The starting design is an antibody Fv, a paired heavy and light variable domain, and the modelling cannot place it on its target with any confidence. That target is a DUF4286 family protein from Fastidiosibacteraceae, possibly just one domain of it. Every structure and every verdict on binding here comes from prediction, with nothing measured.

Target sequence: MILYQVNLEVDKGIAERYLTWLNHHKDEMLKFKGFIDANIYLDQQQTKQDQLTLSVIYQIISMDELNEYFRIHAKAMQEEGIARFGGRFHASRRILRPYNDEKAPPSPD

Starting design: VH: EVQLLESGGGLVQPGGSLRLSCAASGFTDDDNVMGWVRQAPGKGLEWVSSILKDGSNTYYADSVKGRFTISRDNSKNTLYLQMNSLRAEDTAVYYCAKGDYGDYALYLQYWGQGTLVTVSS VL: DIQMTQSPSSLSASVGDRVTITCRASQYILSRLNWYQQKPGKAPKLLIYSADTLASGVPSRFSGSGSGTDFTLTISSLQPEDFATYYCQQQLPMKYTFGQGTKVEIK

Computed backbone of the complex, before any changes:
């Protein structure tokens, strides 16, 4: 199982419109093969005055399905966001796997 | 109720210009898409152009890019299509259409009755 | 641009028949596929949006299915008022490409 994390910085002037769109966009993403779940998280520690900071975390069966998404579909999905909102948002991405698949959990602090 | 009323159609020579208008009324939602769809006599529907509410994002069919300009005036609730360098193949009924911007889907729920544009010598 | 191909171009059917119309996209469009009905001399009317969702006021004899590239409109029991031309339409990315239409005629 893989987590695909999309980190977003969105101009506050469009934040309501962007979140309305994003809520449906994440549900459409679940129609891709191997996409199991999608959730939106607002950054609890908002440090930027002009921007809303948030993440979408997708749960995906494996890297094979995520790589198929990147090869076939990702360009079209990213182009839709750019066409709709232009330069009023920024995205960065992480791909995460469970820690317990390879190592013992970190020592408690 | 939602109403769309097109105007500005008529007869024009090839190479000429024409400006279509679409007066919209009867809706309160802030987030919408509007556009133009045309239908040549005896032919199917052809999407022409779309514009988002704030006017910042416009889209055109390849057949009209560089010749047609879509715009809107939200203070008048009016959609425009400026058509330049008109050709015989632009002859059609031009429909104004509006999407009811719900959860995410962009579809054309509301349609005007159309205005005829004839491009002929 | 994405090409939308409808099949058949026309069909003849009797009242009470089940009618099936197909639409194929040249590229993957998820469920961003809408269906419209148009009667002669009238503006189009939305029937189905997002591939399978009935528009408000549309009779339940209409249904849609499919995703990706292959989509179907079904009329379960054809009524006299259903004689019209049917169009599929896609909107990815923010473009509204129509199919060429399917004319449904009475037998």
């Amino acid at each position: 199982m893989i987590l695909y994390q999309v980190n977003l910085e969105v101009d506050k002037g469009i934040a309501e419109r962007y979140l309305t769109w994003l809520n449906h966009h994440k549900d459409e993403m679940l129609k891709f093969k191997g996409f199991i779940d999608a959730n939106i998280y607002l950054d609890q520690q908002q440090t930027k005055q002009d921007q809303l900071t948030l993440s979408v975390i997708y749960q995906i069966i494996s890297m094979d399905e995520l790589n198929e998404y990147f090869r076939i579909h990702a360009k079209a999905m990213q182009e839709e966001g750019i066409a709709r909102f232009g330069g009023r948002f920024h995205a960065s991405r992480r791909i995460l796997r469970p820690y317990n698949d390879e190592k013992a959990p970190p020592s408690p602090d | 109720e939602v109403q769309l009323l097109e105007s500005g159609g008529g007869l024009v020579q090839p190479g000429g210009s024409l400006r279509l208008s679409c007066a919209a009324s009867g809706f309160t939602d802030d987030d919408n898409v509007m556009g133009w769809v045309r239908q040549a006599p005896g032919k199917g529907l052809e999407w022409v152009s779309s514009i988002l509410k704030d006017g910042s994002n416009t889209y055109y069919a390849d057949s009209v890019k560089g010749r047609f300009t879509i715009s809107r005036d939200n203070s008048k609730n009016t959609l425009y299509l400026q058509m330049n360098s008109l050709r015989a193949e632009d002859t059609a009924v031009y429909y104004c259409a509006k999407g009811d911007y719900g959860d995410y889907a962009l579809y054309l729920q509301y349609w005007g009755q159309g205005t005829l544009v004839t491009v002929s010598s | 641009d994405i090409q939308m191909t409808q099949s058949p171009s026309s069909l003849s059917a009797s009242v009470g028949d089940r009618v099936t119309i197909t639409c194929r996209a040249s590229q993957y469009i998820l469920s961003r596929l809408n269906w419209y009905q148009q009667k002669p001399g009238k503006a189009p009317k939305l029937l189905i949006y997002s591939a399978d969702t009935l528009a408000s006021g549309v009779p339940s004899r209409f249904s849609g299915s499919g995703s990706g590239t292959d989509f179907t409109l079904t009329i379960s029991s054809l009524q006299p008022e259903d004689f019209a031309t049917y169009y599929c339409q896609q909107q990815l990315p923010m473009k509204y490409t129509f199919g060429q239409g399917t004319k449904v005629e009475i037998k």

Binder residues carry H: for the heavy chain or L: for the light chain, and target residues have no prefix. Numbering runs sequentially along each chain rather than following an antibody scheme. Each candidate is built from and compared with the reference, the best design so far.

What happens when H:N57L, H:Y101P and L:L30V are made together?

Result: The candidate is predicted to bind worse. It removes polar groups from CDR-H2 and CDR-H3 and shortens a hydrophobic side chain in CDR-L1. Neither design has a reliable pose, so contacts cannot explain the drop, and no single mutation can be blamed.

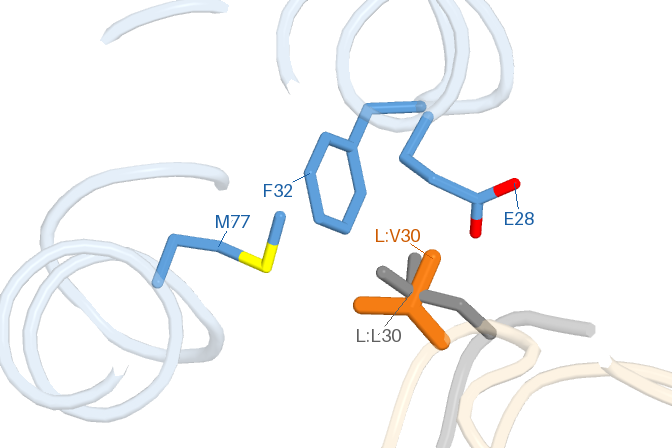
L:L30V near target Glu28, Phe32 and Met77, with the old side chain gray, the new one orange and target residues blue, as in all the close-ups. Each close-up shows one of several predicted models, with close polar atoms joined by dashes; the discussion ignores those that don't recur across predictions.

How does the combination of H:Y104L, L:L30F and L:L92I fare?

Result: It scores below the reference. These mutations put different hydrophobic shapes into CDR-H3, CDR-L1 and CDR-L3, but the binder's placement remains uncertain and their effects cannot be separated.

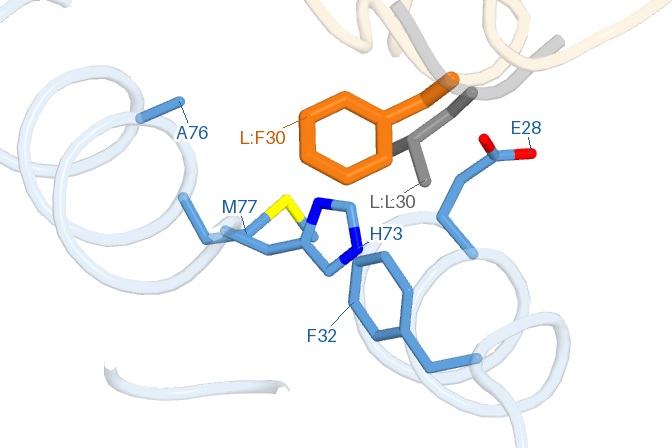
L:L30F with target Glu28, Phe32, His73, Ala76 and Met77.

What does L:L92D do in CDR-L3?

Result: This mutation is predicted to impair binding. A hydrophobic leucine becomes a short, negatively charged aspartate. Such a charge is generally costly to bury, though without a dependable pose that is only a possible cause.

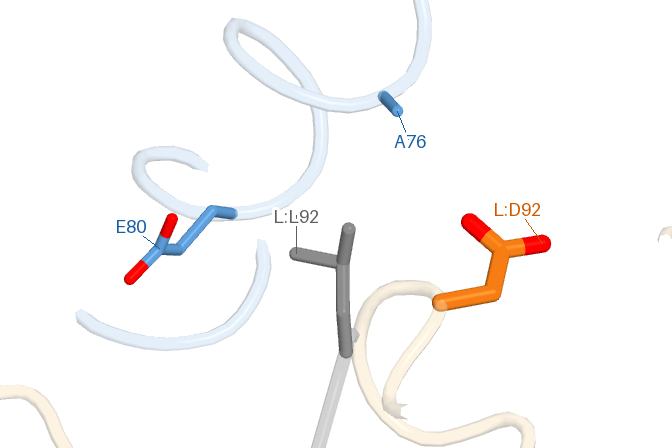
L:L92D beside target Ala76 and Glu80.

And L:L92I on its own?

Result: Binding is predicted to be worse. Isoleucine keeps leucine's size and hydrophobicity while moving the branch closer to the backbone. The pose is still unresolved, leaving no contacts to account for the difference.

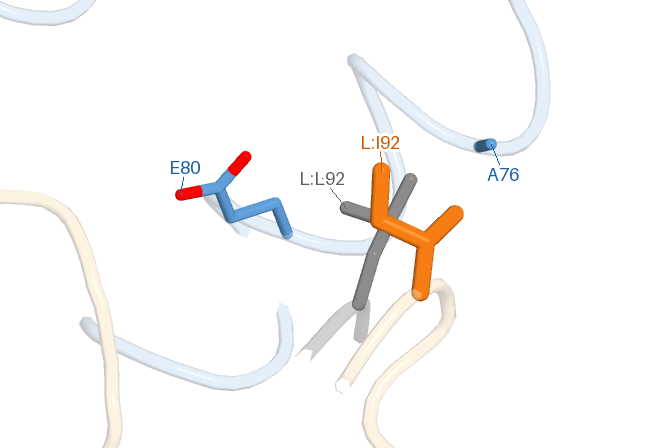
L:L92I beside target Ala76 and Glu80.

What comes of reversing a charge in CDR-L1 with L:R32D?

Result: The reversal is predicted to destabilize the complex. A long, positive side chain becomes short and negative, which would be unfavorable near acidic target residues. That is a tentative reading, since neither design docks convincingly.

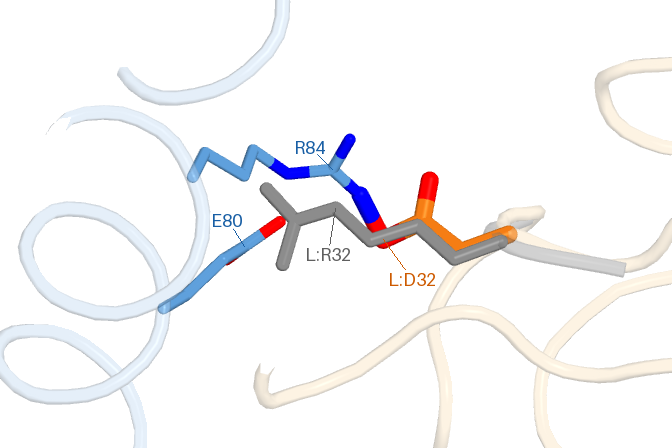
L:R32D with target Glu80 and Arg84, the old binder laid onto the new pose.

What is the effect of L:P93G in CDR-L3?

Result: The candidate is predicted to bind better and becomes the reference. The binder now takes up a credible pose, in which the backbone of L:Gly93 hydrogen bonds to target Glu80. Proline restricts the backbone and has no amide hydrogen to donate, whereas glycine is flexible and has one. The mutation plausibly lets the loop settle against the target helix that carries Glu80.

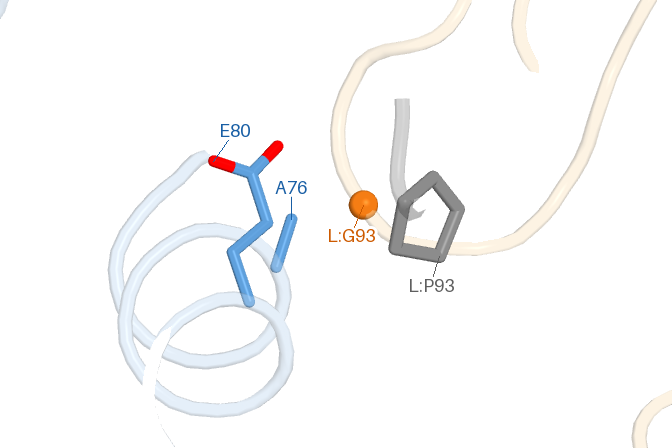
L:P93G next to target Ala76 and Glu80.

What if the same position takes an aromatic ring, with L:G93Y?

Result: Tyrosine is predicted to impair binding. The pose that held the backbone bond to Glu80 becomes uncertain again. Tyrosine also has an amide hydrogen, so that alone is evidently not enough. The position may need glycine's small size or its freedom to bend.

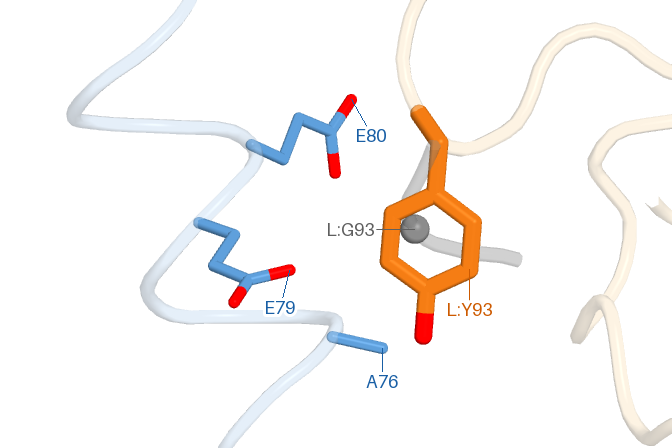
L:G93Y with target Ala76, Glu79 and Glu80.

How does H:Y104N in CDR-H3 compare?

Result: Predicted binding is about the same, and the reference stays. H:Tyr104 rests against target Trp21, His24 and Glu28, while the smaller asparagine keeps only His24. The ring's extra contacts seem to bring little net benefit.

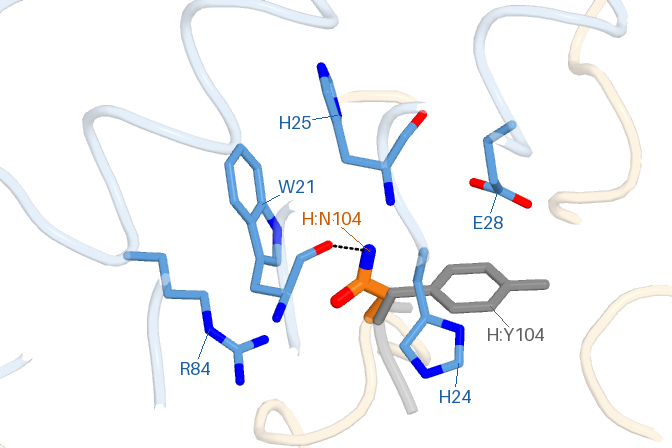
H:Y104N among target Trp21, His24, His25, Glu28 and Arg84.

What does L:L92Y do, next door to the glycine?

Result: It is predicted to stabilize the complex greatly, and this candidate takes over as the reference. L:Leu92 touches only target Ala76. L:Tyr92 lies against His73, Ala76 and Met77 and also hydrogen bonds to His73. Tyrosine appears well matched to this patch, with a broad ring for the nonpolar surface and a hydroxyl for the histidine.

The rest of the interface shifts too. H:Tyr101 gains a hydrogen bond to the backbone of Ala83, and L:Met94 meets Glu79 and bonds to it through its own backbone. Meanwhile H:Tyr104 leaves Glu28, and two hydrogen bonds disappear, from L:Tyr28 to the backbone of Lys31 and from L:Gly93 to Glu80. The bond that arrived with the glycine is therefore dispensable here.

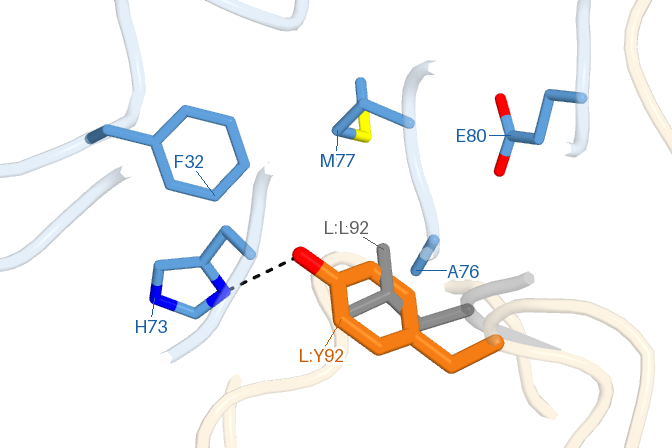
L:L92Y with target Phe32, His73, Ala76, Met77 and Glu80.

What follows from combining H:K53Y, L:Y92L and L:G93S?

Result: The candidate scores far below the reference. It no longer has a reliable pose. Replacing H:Lys53 in CDR-H2 removes a positive charge close to target Arg88, which might be expected to help. However, the candidate also gives up the tyrosine at His73, Ala76 and Met77, and adds a side chain where L:Gly93 just grazes Ala76 and Glu79. Losing the tyrosine is a likely contributor, but the three mutations are not isolated.

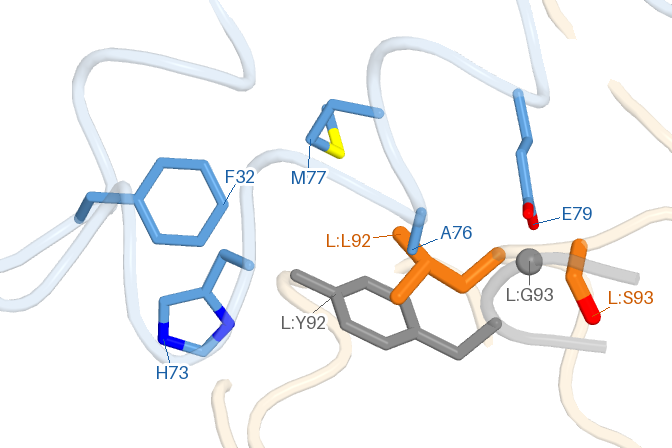
L:Y92L and L:G93S with target Phe32, His73, Ala76, Met77 and Glu79.

What happens when L:Y92F removes just the hydroxyl?

Result: Binding is predicted to be much worse. Phenylalanine still covers Ala76 and Met77, but it neither bonds to His73 nor lies against it. The backbone bond from L:Met94 to Glu79 goes as well. This suggests that the hydroxyl both engages the histidine and helps hold the loop in place.

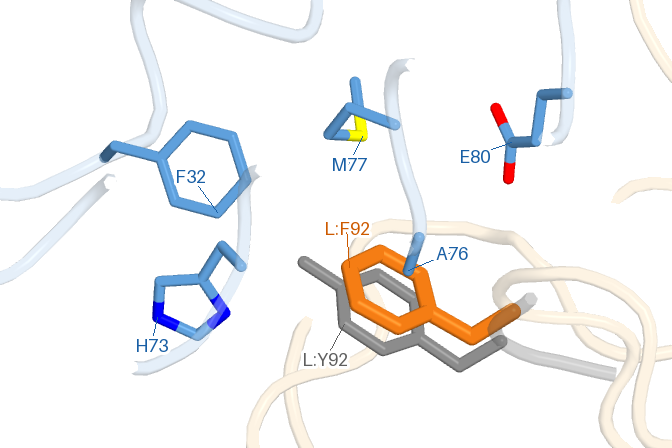
L:Y92F with target Phe32, His73, Ala76, Met77 and Glu80.

And when L:Y92A trims the side chain to a methyl group?

Result: This is predicted to destabilize the complex severely. Alanine has neither the hydroxyl for His73 nor the ring for Ala76 and Met77, and the binder's placement becomes doubtful. Since phenylalanine retains a pose, the ring probably helps to seat the binder, although strong predicted binding takes the hydroxyl too.

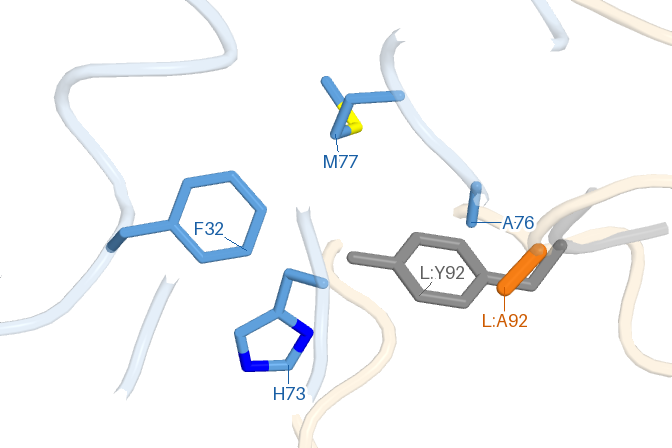
L:Y92A with target Phe32, His73, Ala76 and Met77.

How do H:Y101Q, H:Y104Q and L:Q27Y perform together?

Result: The trio is predicted to bind worse. H:Tyr101 lies against Arg84 and bonds to the backbone of Ala83, whereas glutamine there makes no lasting contact. H:Gln104 gives up Trp21 and His24 and only brushes Arg84. In CDR-L1, L:Gln27 lightly touches Ile72 and His73, but its replacement finds no consistent partner. L:Met94 also loses its hold on Glu79. The interface thins in several places, and the loss cannot be assigned to one mutation.

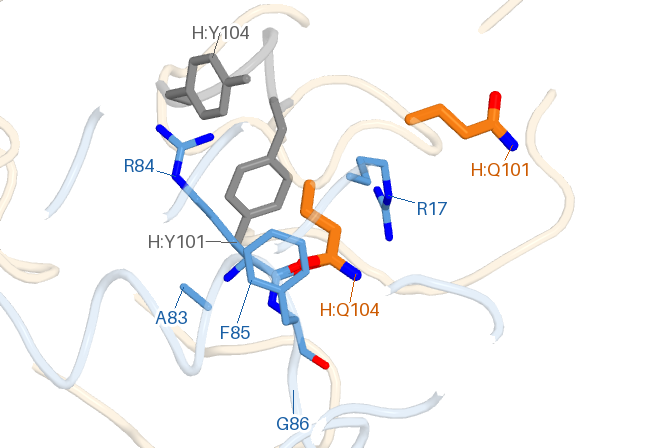
H:Y104Q and H:Y101Q with target Arg17, Ala83, Arg84, Phe85 and Gly86, the old binder laid onto the new pose.

What about H:D29F, H:G99T and H:Y104T as a set?

Result: The set is predicted to improve binding, and all three mutations pass into the reference. H:Thr104 keeps the tyrosine's contacts with Trp21 and His24 and adds a hydrogen bond from its backbone to Trp21. Perhaps the shorter side chain lets the loop come closer. H:29 in CDR-H1 and H:99 in CDR-H3 make no persistent target contact before or after, though they could influence loop shape.

Elsewhere, H:Lys53 gains a hydrogen bond to the backbone of Arg84, and L:Arg32 comes to rest against Glu28. H:Tyr101 loses its bond to the backbone of Ala83, and L:Met94 loses contact with that residue. The credit belongs to the set as a whole.

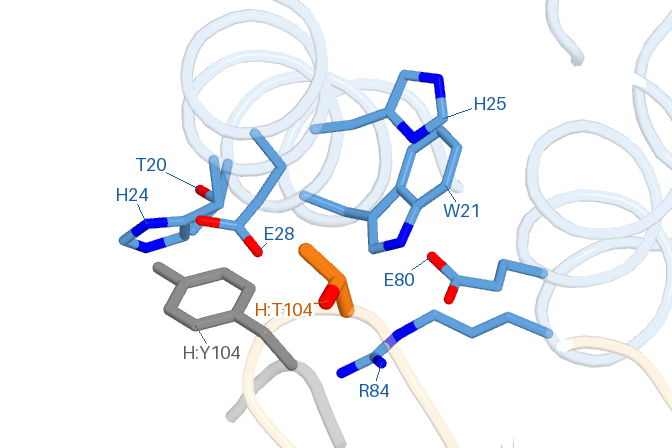
H:Y104T with target Thr20, Trp21, His24, His25, Glu28, Glu80 and Arg84.

What does L:D52S do in CDR-L2?

Result: Predicted binding is essentially unchanged, so the reference is kept. Neither aspartate nor serine engages the target consistently, which fits a position where removing a charge matters little.

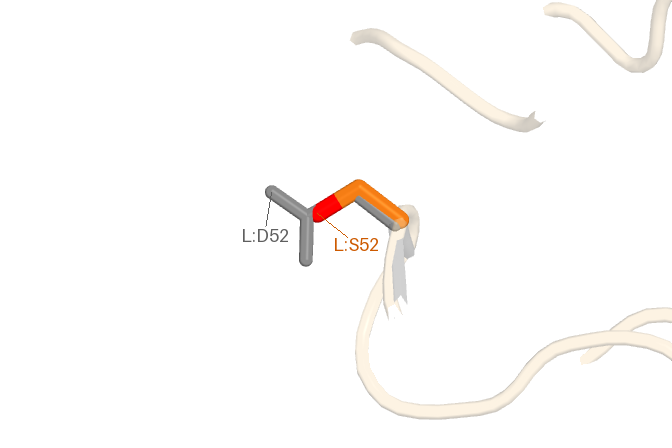
L:D52S, with no target residue close enough to be drawn.

What is the effect of L:L30P in CDR-L1?

Result: Proline scores below the reference. L:Leu30 nestles against target Lys31, Phe32 and Met77, while proline reaches only Phe32. Its compact ring probably leaves part of this largely nonpolar patch uncovered, and it may also constrain the loop.

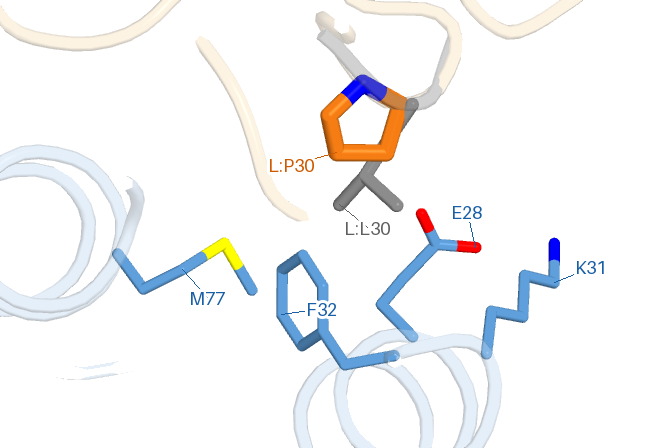
L:L30P with target Glu28, Lys31, Phe32 and Met77.

The best design overall carries L:P93G, L:L92Y, H:D29F, H:G99T and H:Y104T. It is predicted to bind far better than the starting design, and its interface is modelled with confidence.

Final design: VH: EVQLLESGGGLVQPGGSLRLSCAASGFTFDDNVMGWVRQAPGKGLEWVSSILKDGSNTYYADSVKGRFTISRDNSKNTLYLQMNSLRAEDTAVYYCAKTDYGDTALYLQYWGQGTLVTVSS VL: DIQMTQSPSSLSASVGDRVTITCRASQYILSRLNWYQQKPGKAPKLLIYSADTLASGVPSRFSGSGSGTDFTLTISSLQPEDFATYYCQQQYGMKYTFGQGTKVEIK

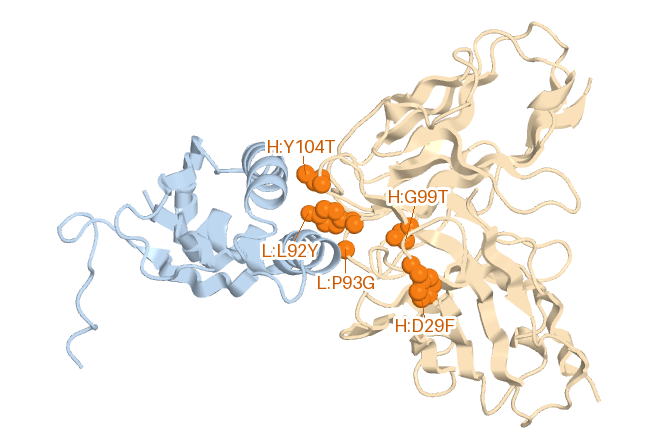
The whole final complex, with the target pale blue, the binder pale orange and the side chains that differ from the start as orange spheres.

So what does this target want from a binder?

The predictions favor a binder that covers two mostly helical stretches, Trp21 to Phe32 and Ile72 to Arg84. The clearest preference is for tyrosine at L:92, with its ring on Ala76 and Met77 and a hydrogen bond to His73. Beside it they favor glycine at L:93, and the backbone of L:Met94 bonds to Glu79. In CDR-L1, L:30 suits a hydrophobic side chain with leucine's reach, L:Tyr28 lies on Phe32 and His73, and the positive L:Arg32 forms salt bridges with Glu28 and Glu80.

On the heavy chain, H:104 does not appear to need a large ring, and threonine there meets Trp21 and His24. Arg84 is held by the ring of H:Tyr101, the backbone of H:Gly102 and a hydrogen bond from H:Lys53. H:Leu52, H:Asp103 and H:Ala105 add contacts with Ala83, His24 and Glu80, respectively, though none of these heavy-chain preferences is established by a lone favorable mutation.

The predictions argue against removing the hydroxyl or ring at L:92, placing proline or a bulky residue at L:93, putting proline at L:30, and making L:32 acidic.